A minibinder for a thioredoxin-like fold protein, one substitution at a time

What is the target? It is a thioredoxin-like fold domain-containing protein from unclassified Desulfobacterales, and the sequence used here may be only one domain of it. The target sequence is: MSTASVTQILVGRDRVGIIGLNETLKEIAESLRGNSDEKIQEVLLSAISKKNYIPVSARGPYRKALLLEYKKFIGEPVPEEETAGLQIKILGPGCPNCDALERAVVAVLGELGLPADVDHVRDPVAISEFGVMGTPALVINGQVRSVGKVPSKAALKKMLAESISNRS

Where does the binder sit, and what does it offer? The site combines target strands, carrying Val6, Val11, Asp14, Val16, Gly17 and Ile19, with a nearby loop that runs from Asn52 to Ala58. The binder is an 86-residue helical minibinder, and its second and third helices supply nearly all the contacts. On helix 2, Glu28, Glu31, Leu32 and Trp35 face the target's loop, while Met39 reaches Ile19. On helix 3, Leu42, Lys45, Val46, Ser49, Asn50, His53 and Lys56 run along the strands, and Leu54, His57 and Tyr58 return to the loop. The starting design is: SEKKKEKVIKKVEEVFKDFDLTPQQKKEIKELIEWALDMGDLGKKVILSNLKHLIKHYNIDEELFIRLMKILSEAFDMDFFPYFQQ

Backbone model:
């Protein structure tokens, strides 16, 4: 299927499937080197709009998301994602163990002094996109780290420390 | 096909009657759905994430997304989807 990959990218706080982003970047990323962020955003938005429907009202978040994907592709630092701190998601319908996991994660983040965006995802569609078969599930920076249990405080500290090391 | 798109859009427009949507919101949601139907199997892979994003962008009641997803599951032959199990 040489014509049609789908890449999930983060537009604002939503994962959004984009058709042909990898192929577009392979074709034009080198020609964009040295251009301003605004020019890169403009060219990428125009190029992917040929293969995707992007509502006029939402172009801003897409431009920002596409610029970040360009920078990842060419190997430049992506400071906005890294400066937002850890991205932590707790997946589950709001059961007692889901609430306990959230409280434990927040407590450990406080003890470690770590900035993080902690989000409790209750939407079944969003949960299914992570591919987990049990709840609560703990996702750190897009990686599923625990399913079906509340890890110990020591385990949470280790997971969070490892996630910081892997970012740098 | 054009016949399939017309049938789907008619169902979508019936759903719109139960919500207080601006003409621009209706237009963009229909265009997104039409585009996804034109993309076939690729549309199937991206339509739900794109539709959910658009509805959240406009701060529209999530019930609209649920109603439209039911129409789209039939249109894309998605007999199995996780939250229909709830």
């Amino acid at each position: 299927m040489s014509t049609a990959s789908v890449t999930q990218i983060l537009v604002g706080r939503d994962r959004v499937g984009i058709i042909g982003l990898n192929e577009t970047l392979k074709e034009i990323a080198e020609s964009l080197r040295g251009n301003s962020d605004e020019k890169i955003q403009e060219v990428l938005l125009s190029a992917i709009s040929k293969k995707n429907y992007i509502p006029v009202s939402a172009r801003g978040p897409y431009r920002k998301a596409l610029l970040l994907e360009y920078k990842k592709f060419i190997g430049e630092p992506v400071p906005e994602e890294e400066t937002a701190g850890l991205q932590i998601k707790i997946l589950g319908p709001g059961c007692p163990n889901c609430d306990a996991l959230e409280r434990a994660v927040v407590a450990v983040l406080g003890e470690l002094g770590l900035p993080a965006d902690v989000d409790h995802v209750r939407d079944p569609v969003a949960i299914s996109e992570f591919g987990v078969m049990g709840t609560p599930a703990l996702v750190i920076n897009g990686q599923v780290r625990s399913v079906g249990k509340v890890p110990s405080k020591a385990a949470l500290k280790k997971m969070l420390a490892e996630s910081i090391s892997n970012r740098s | 096909s054009e016949k399939k798109k017309e049938k789907v859009i008619k169902k979508v427009e019936e759903v719109f009657k139960d919500f207080d949507l601006t003409p621009q919101q209706k237009k963009e949601i229909k265009e997104l759905i039409e585009w996804a139907l034109d993309m076939g199997d690729l549309g199937k892979k991206v339509i739900l994430s794109n539709l959910k994003h658009l509805i959240k962008h406009y701060n529209i009641d999530e019930e609209l997304f649920i109603r439209l997803m039911k129409i789209l599951s039939e249109a894309f032959d998605m007999d199995f989807f996780p939250y229909f199990q709830q």

How far can the answers be trusted? Every structure and every binding outcome described here comes from a structure prediction model, not from an experiment. Each substitution is tried on the current lead, which at first is the starting design.

Should I expect N50I, in the middle of helix 3, to leave binding to the target intact, or change it? Change it, much for the worse, according to the prediction. In the lead, the side chain of the binder's Asn50 hydrogen-bonds to the backbone of the target's Gly17. Ile50 makes only slight contact with Val16, Gly17, Tyr53 and Tyr62. The likely reason is that a purely hydrocarbon side chain cannot replace that hydrogen bond. The pose also shifts, and Met39 loses Ile19. The starting design remains the lead.

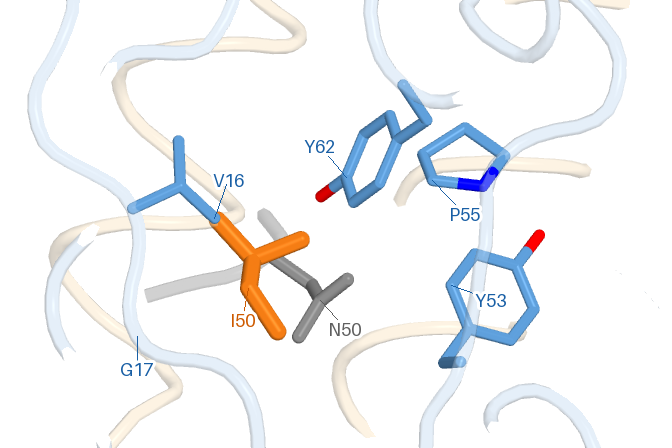
Close-up of N50I, with the old side chain in gray, the new one in orange and target residues, including Val16, Gly17 and Tyr62, in blue. Here and below, any dashes link polar atoms that lie close in one sampled model; the description keeps to bonds found in a majority of the models.

How would you describe the impact of V46T, also on helix 3, on binding? Negative, most likely: the model ranks this variant plainly below the lead. Val46 lies against the target's Val6, Gly17 and Ile19, and Thr46 touches the same three residues. The two side chains are similar in size, so the penalty may come from placing a polar hydroxyl group in a largely greasy spot. Met39 also loses its contact with Ile19. The starting design stays in place.

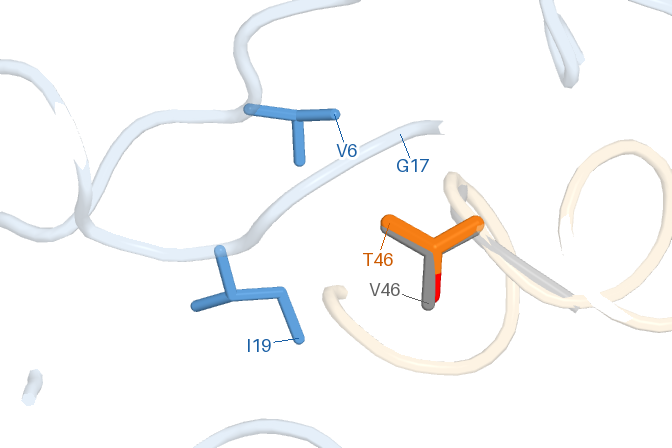
Close-up of V46T beside the target's Val6, Gly17 and Ile19, with the old binder laid onto the new pose.

We would like to know, if possible, whether the V46I variant, which keeps the same position greasy but makes it larger, should be considered a downgrade from the current lead. No, it is predicted to be essentially a lateral move. Ile46 still rests on the target's Val6 and Gly17 but no longer on Ile19. The pose shifts: Glu28 gains a hydrogen bond to the backbone of Val56, while Ser49 loses its bond to Gly17 and His53 its bond to Asp14. A reasonable inference is that this spot accepts extra hydrocarbon bulk more readily than polarity. The lead does not change.

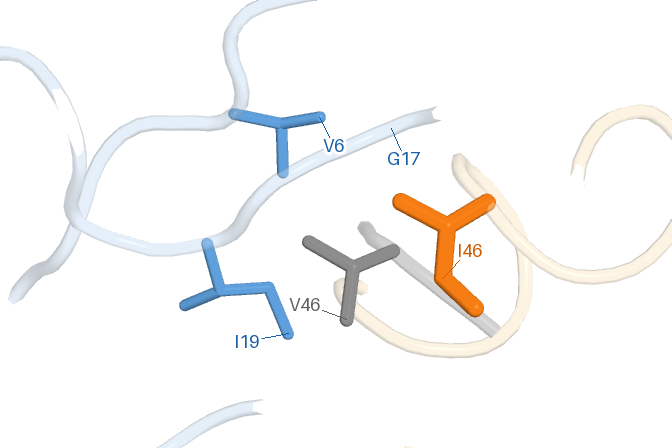
Close-up of V46I, with the target's Val6, Gly17 and Ile19 drawn.

Should I expect P82S, in the loop near the binder's C-terminal end, to leave binding intact, or change it? Leave it more or less intact, the model suggests. Neither Pro82 nor Ser82 has a lasting contact with the target, which fits the flat result. The pose moves a little and Met39 drops its contact with Ile19, with no clear cost. The starting design is still the one to beat.

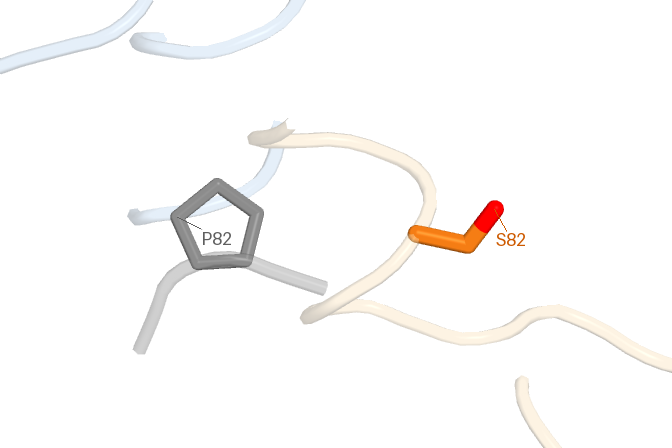
Close-up of P82S, with the old binder laid onto the new pose and no target residue near enough to be drawn.

How would you describe the impact of E63K, a reversal of charge on helix 4, on binding? Negligible, most likely, on the model's ranking. The residue does not steadily touch the target before or after, so its charge probably matters little here. In the shifted pose, Asn50 gains a hydrogen bond to the target's Tyr62 and Met39 loses Ile19. The variant is not carried forward.

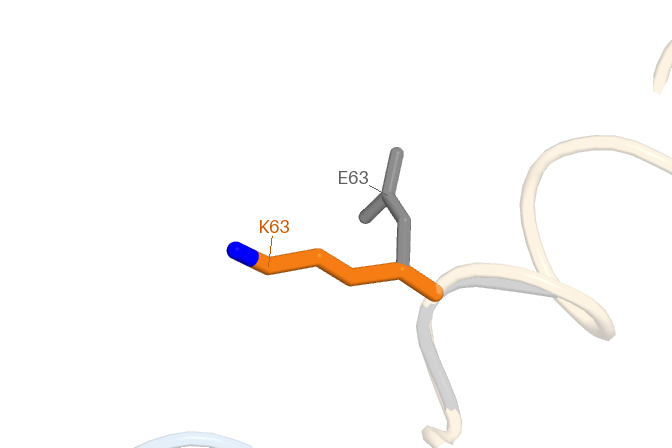
Close-up of E63K, with the old binder laid onto the new pose and no target residue near enough to be drawn.

We would like to know whether the W35Q variant, altered on helix 2, should be considered a downgrade from the current lead. Yes, and a large one, by the model's estimate. Trp35 covers the target's Ile19, Asn52 and Tyr53. With Gln35, the model gives no pose that can be relied on, so there are no new contacts to read. The loss of a broad aromatic surface is the probable cause. The starting design is kept.

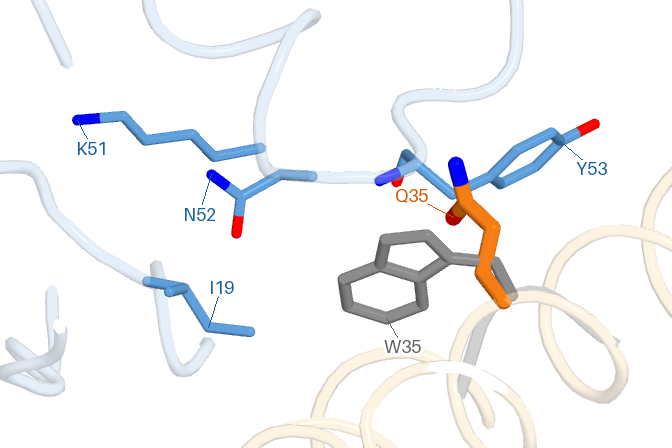
Close-up of W35Q, with the variant laid onto the earlier design's pose and the target's Ile19, Lys51, Asn52 and Tyr53 drawn.

Should I expect Q24M, near the start of helix 2, to leave binding intact, or change it? Leave it about as it was, as far as the prediction can tell. Position 24 has no lasting contact with the target in either version. Elsewhere the pose shifts: Glu28 bonds to the backbone of Val56, the binder's Lys44 and Met78 come to rest on the target's Met133, and Met39 leaves Ile19. These changes bring no clear net gain, and the contacts do not show why. The lead stands.

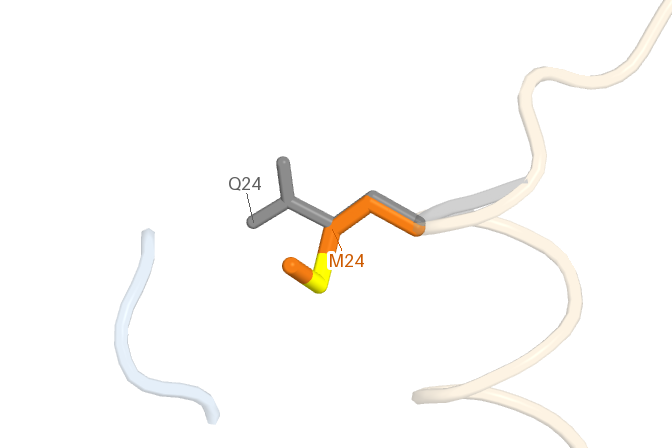
Close-up of Q24M, with the old binder laid onto the new pose and no target residue near enough to be drawn.

How would you describe the impact of W35Y, which keeps an aromatic ring at position 35, on binding? Negative, most likely, with a plain predicted loss. Tyr35 contacts the target's Lys51, Asn52 and Tyr53 and hydrogen-bonds to the backbone of Lys51, but Ile19 is no longer covered. Tyrosine is smaller than tryptophan, and the lost coverage may outweigh the new hydrogen bond. The starting design, with Trp35, continues as the lead.

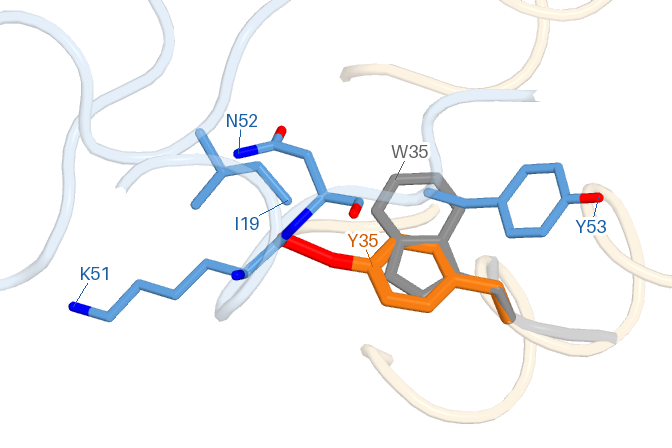
Close-up of W35Y, with the old binder laid onto the new pose and the target's Ile19, Lys51, Asn52 and Tyr53 drawn.

We would like to know whether the S49L variant, on helix 3, should be considered a downgrade from the current lead. No, it is predicted to be a large upgrade. Ser49 offers a hydrogen bond to the backbone of the target's Gly17. Leu49 gives that up and instead lies against Gln8, Arg15, Val16, Phe130 and Gly131. The larger greasy surface probably more than repays the lost bond. The pose shifts too: Asn50 now also rests on Val16 and Glu28 bonds to the backbone of Val56, while Met39 and Val46 leave Ile19 and His53 loses its bond to Asp14. S49L is carried forward, and the design containing it becomes the current lead.

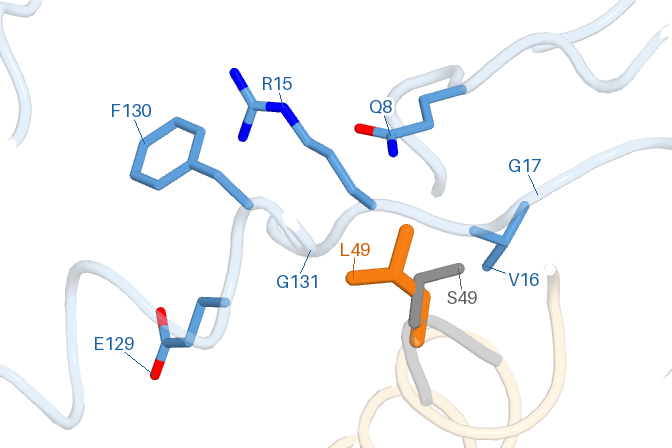
Close-up of S49L, with target residues including Gln8, Arg15, Val16 and Phe130 drawn.

Should I expect M39K, on helix 2 and now tested alongside Leu49, to leave binding intact, or change it? Leave it nearly unchanged, the model indicates. In this lead Met39 only grazes the target's Ile19 and Lys51, and Lys39 only grazes Lys51. With so little contact at stake, a small effect is unsurprising, even though the new side chain is charged. Trp35 loses its contact with Lys51 as the pose shifts. The S49L design remains the lead.

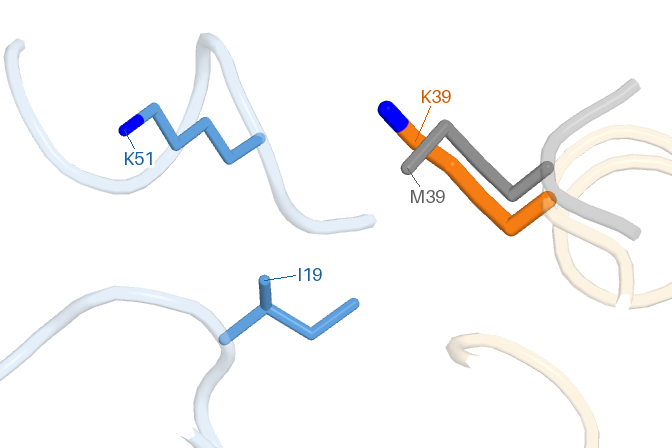
Close-up of M39K, with the target's Ile19 and Lys51 drawn.

How would you describe the impact of L54Y, on the loop-facing side of helix 3, on binding? Strongly negative, most likely. Leu54 sits against the target's Pro55, whereas the Tyr54 variant yields no pose the model can support. A bulkier, more polar side chain may not fit here, though without a dependable pose that is only a guess. Leu54 is retained in the lead.

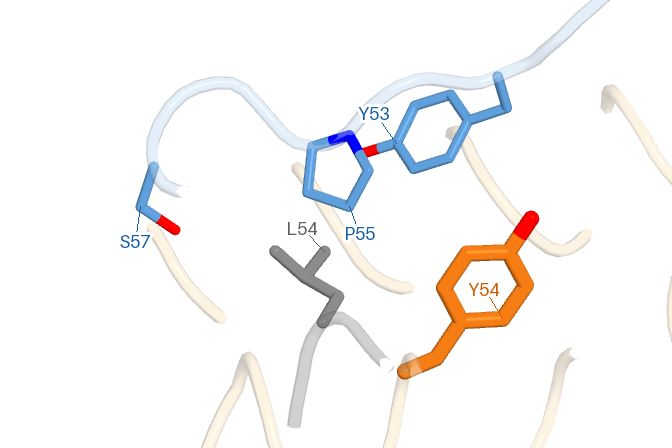
Close-up of L54Y, with the target's Tyr53, Pro55 and Ser57 drawn.

We would like to know whether the D41E variant, at the start of helix 3, should be considered a downgrade from the current lead. No, it is modelled as essentially a lateral move. Asp41 and Glu41 both lack lasting contact with the target, and both carry a negative charge, so little would be expected to change. The lead stays as it is.

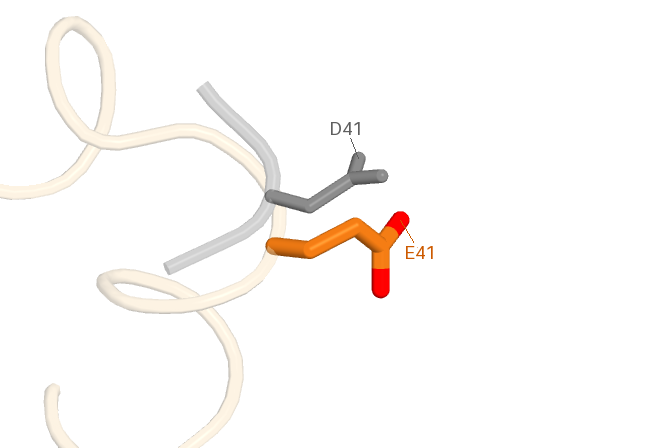
Close-up of D41E, with no target residue near enough to be drawn.

Should I expect D79N, in the loop after the binder's last helix, to leave binding intact, or change it? Leave it largely intact, by prediction. Asp79 makes only a faint contact with the target's Met133, and Asn79 makes none that lasts. Removing the charge therefore seems to matter little. Trp35 also loses Lys51, again without a clear penalty. The S49L design is unchanged as the lead.

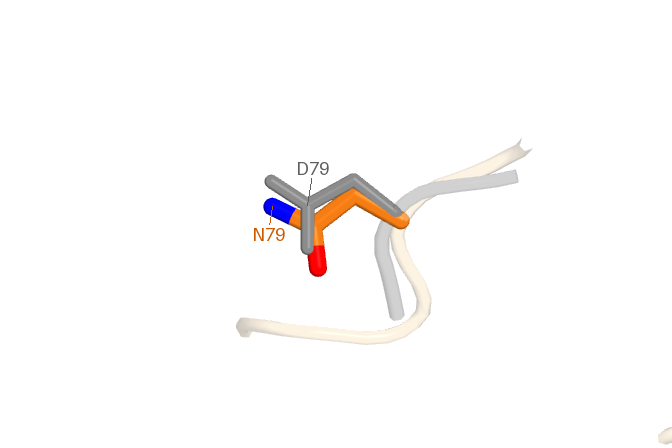
Close-up of D79N, with the old binder laid onto the new pose and no target residue near enough to be drawn.

How would you describe the impact of N50D, a near match in size for asparagine, on binding? Negative, most likely, and by a wide margin. Asp50 still hydrogen-bonds to the backbone of the target's Gly17, but its contact with Val16 is gone and the pose shifts. Since the hydrogen bond survives, the added negative charge is the likelier problem. Asn50 stays in the lead.

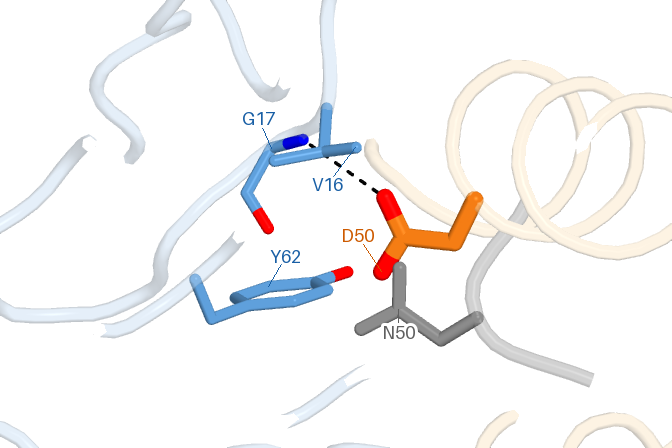
Close-up of N50D, with the target's Val16, Gly17 and Tyr62 drawn.

We would like to know whether the L42M variant, near the start of helix 3, should be considered a downgrade from the current lead. No, the model sees essentially a lateral move. Leu42 rests on the target's Ile19, and Met42 rests on both Ala4 and Ile19. Both side chains are greasy and similar in size, which probably explains the even result. The lead still carries Leu42.

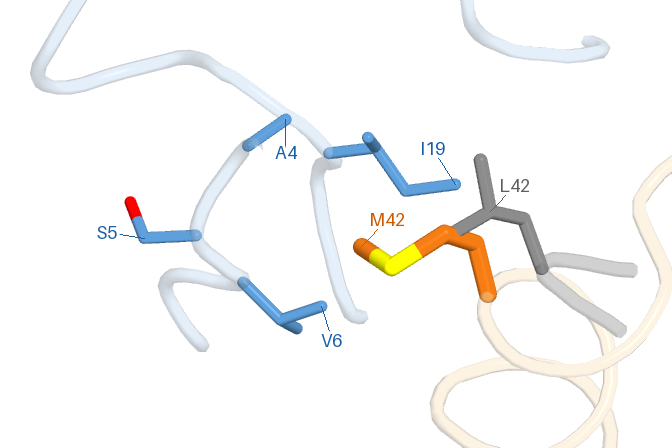
Close-up of L42M, with the target's Ala4, Ser5, Val6 and Ile19 drawn.

Should I expect K56H, toward the end of helix 3, to leave binding intact, or change it? Change it, for the better, the model predicts, by a clear margin. Lys56 forms a salt bridge with the target's Asp14 and rests against it. His56 stays against Asp14 and hydrogen-bonds to it instead. Histidine can evidently keep this partner, but the contacts alone do not explain why it ranks higher. K56H is carried forward together with S49L.

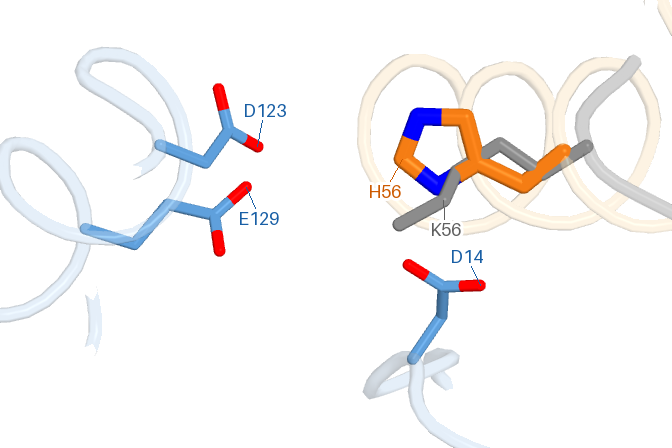
Close-up of K56H, with the target's Asp14, Asp123 and Glu129 drawn.

Which design finishes as the overall best? It is the starting design with S49L/K56H, predicted to bind far better than the start, and its modelled interface is a confident one. The final sequence is: SEKKKEKVIKKVEEVFKDFDLTPQQKKEIKELIEWALDMGDLGKKVILLNLKHLIHHYNIDEELFIRLMKILSEAFDMDFFPYFQQ

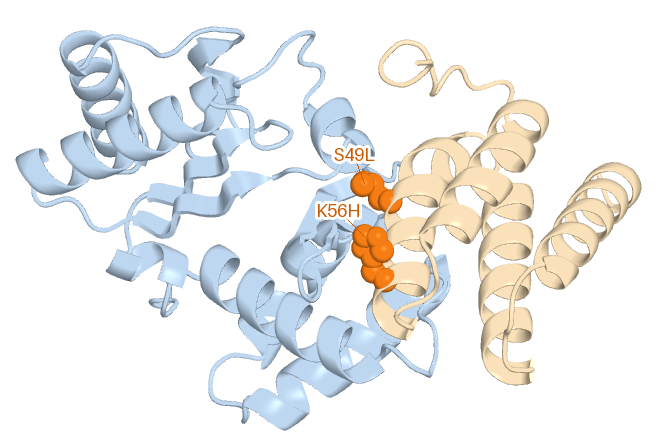
The whole final complex, with the target in pale blue, the binder in pale orange and the side chains that differ from the start as orange spheres.

What, then, does this target want from a binder? The predictions favor a broad aromatic residue at position 35, against the target's Ile19 and the Lys51 to Tyr53 stretch; tryptophan ranks above tyrosine, and glutamine fares far worse. They favor a greasy residue at position 46, beside Val6 and Gly17, where valine and isoleucine rank alike and threonine falls behind. At position 42, leucine and methionine serve equally well against Ile19. Position 49 rewards leucine over serine, the largest gain seen, although the whole pose moves with it.

Polar chemistry matters in narrower places. Asparagine at position 50 is best left alone, since both a greasy and a negatively charged replacement are predicted to be very costly. Position 56 should offer a partner for Asp14, and histidine is preferred to lysine for reasons that remain unclear. At position 54, leucine against Pro55 is safer than tyrosine. Positions 24, 41, 63, 79 and 82 have little or no contact with the target, and the single substitution tried at each is nearly neutral; position 39 also tolerates change. All of this is computed guidance, and whether any of these designs truly binds is unknown.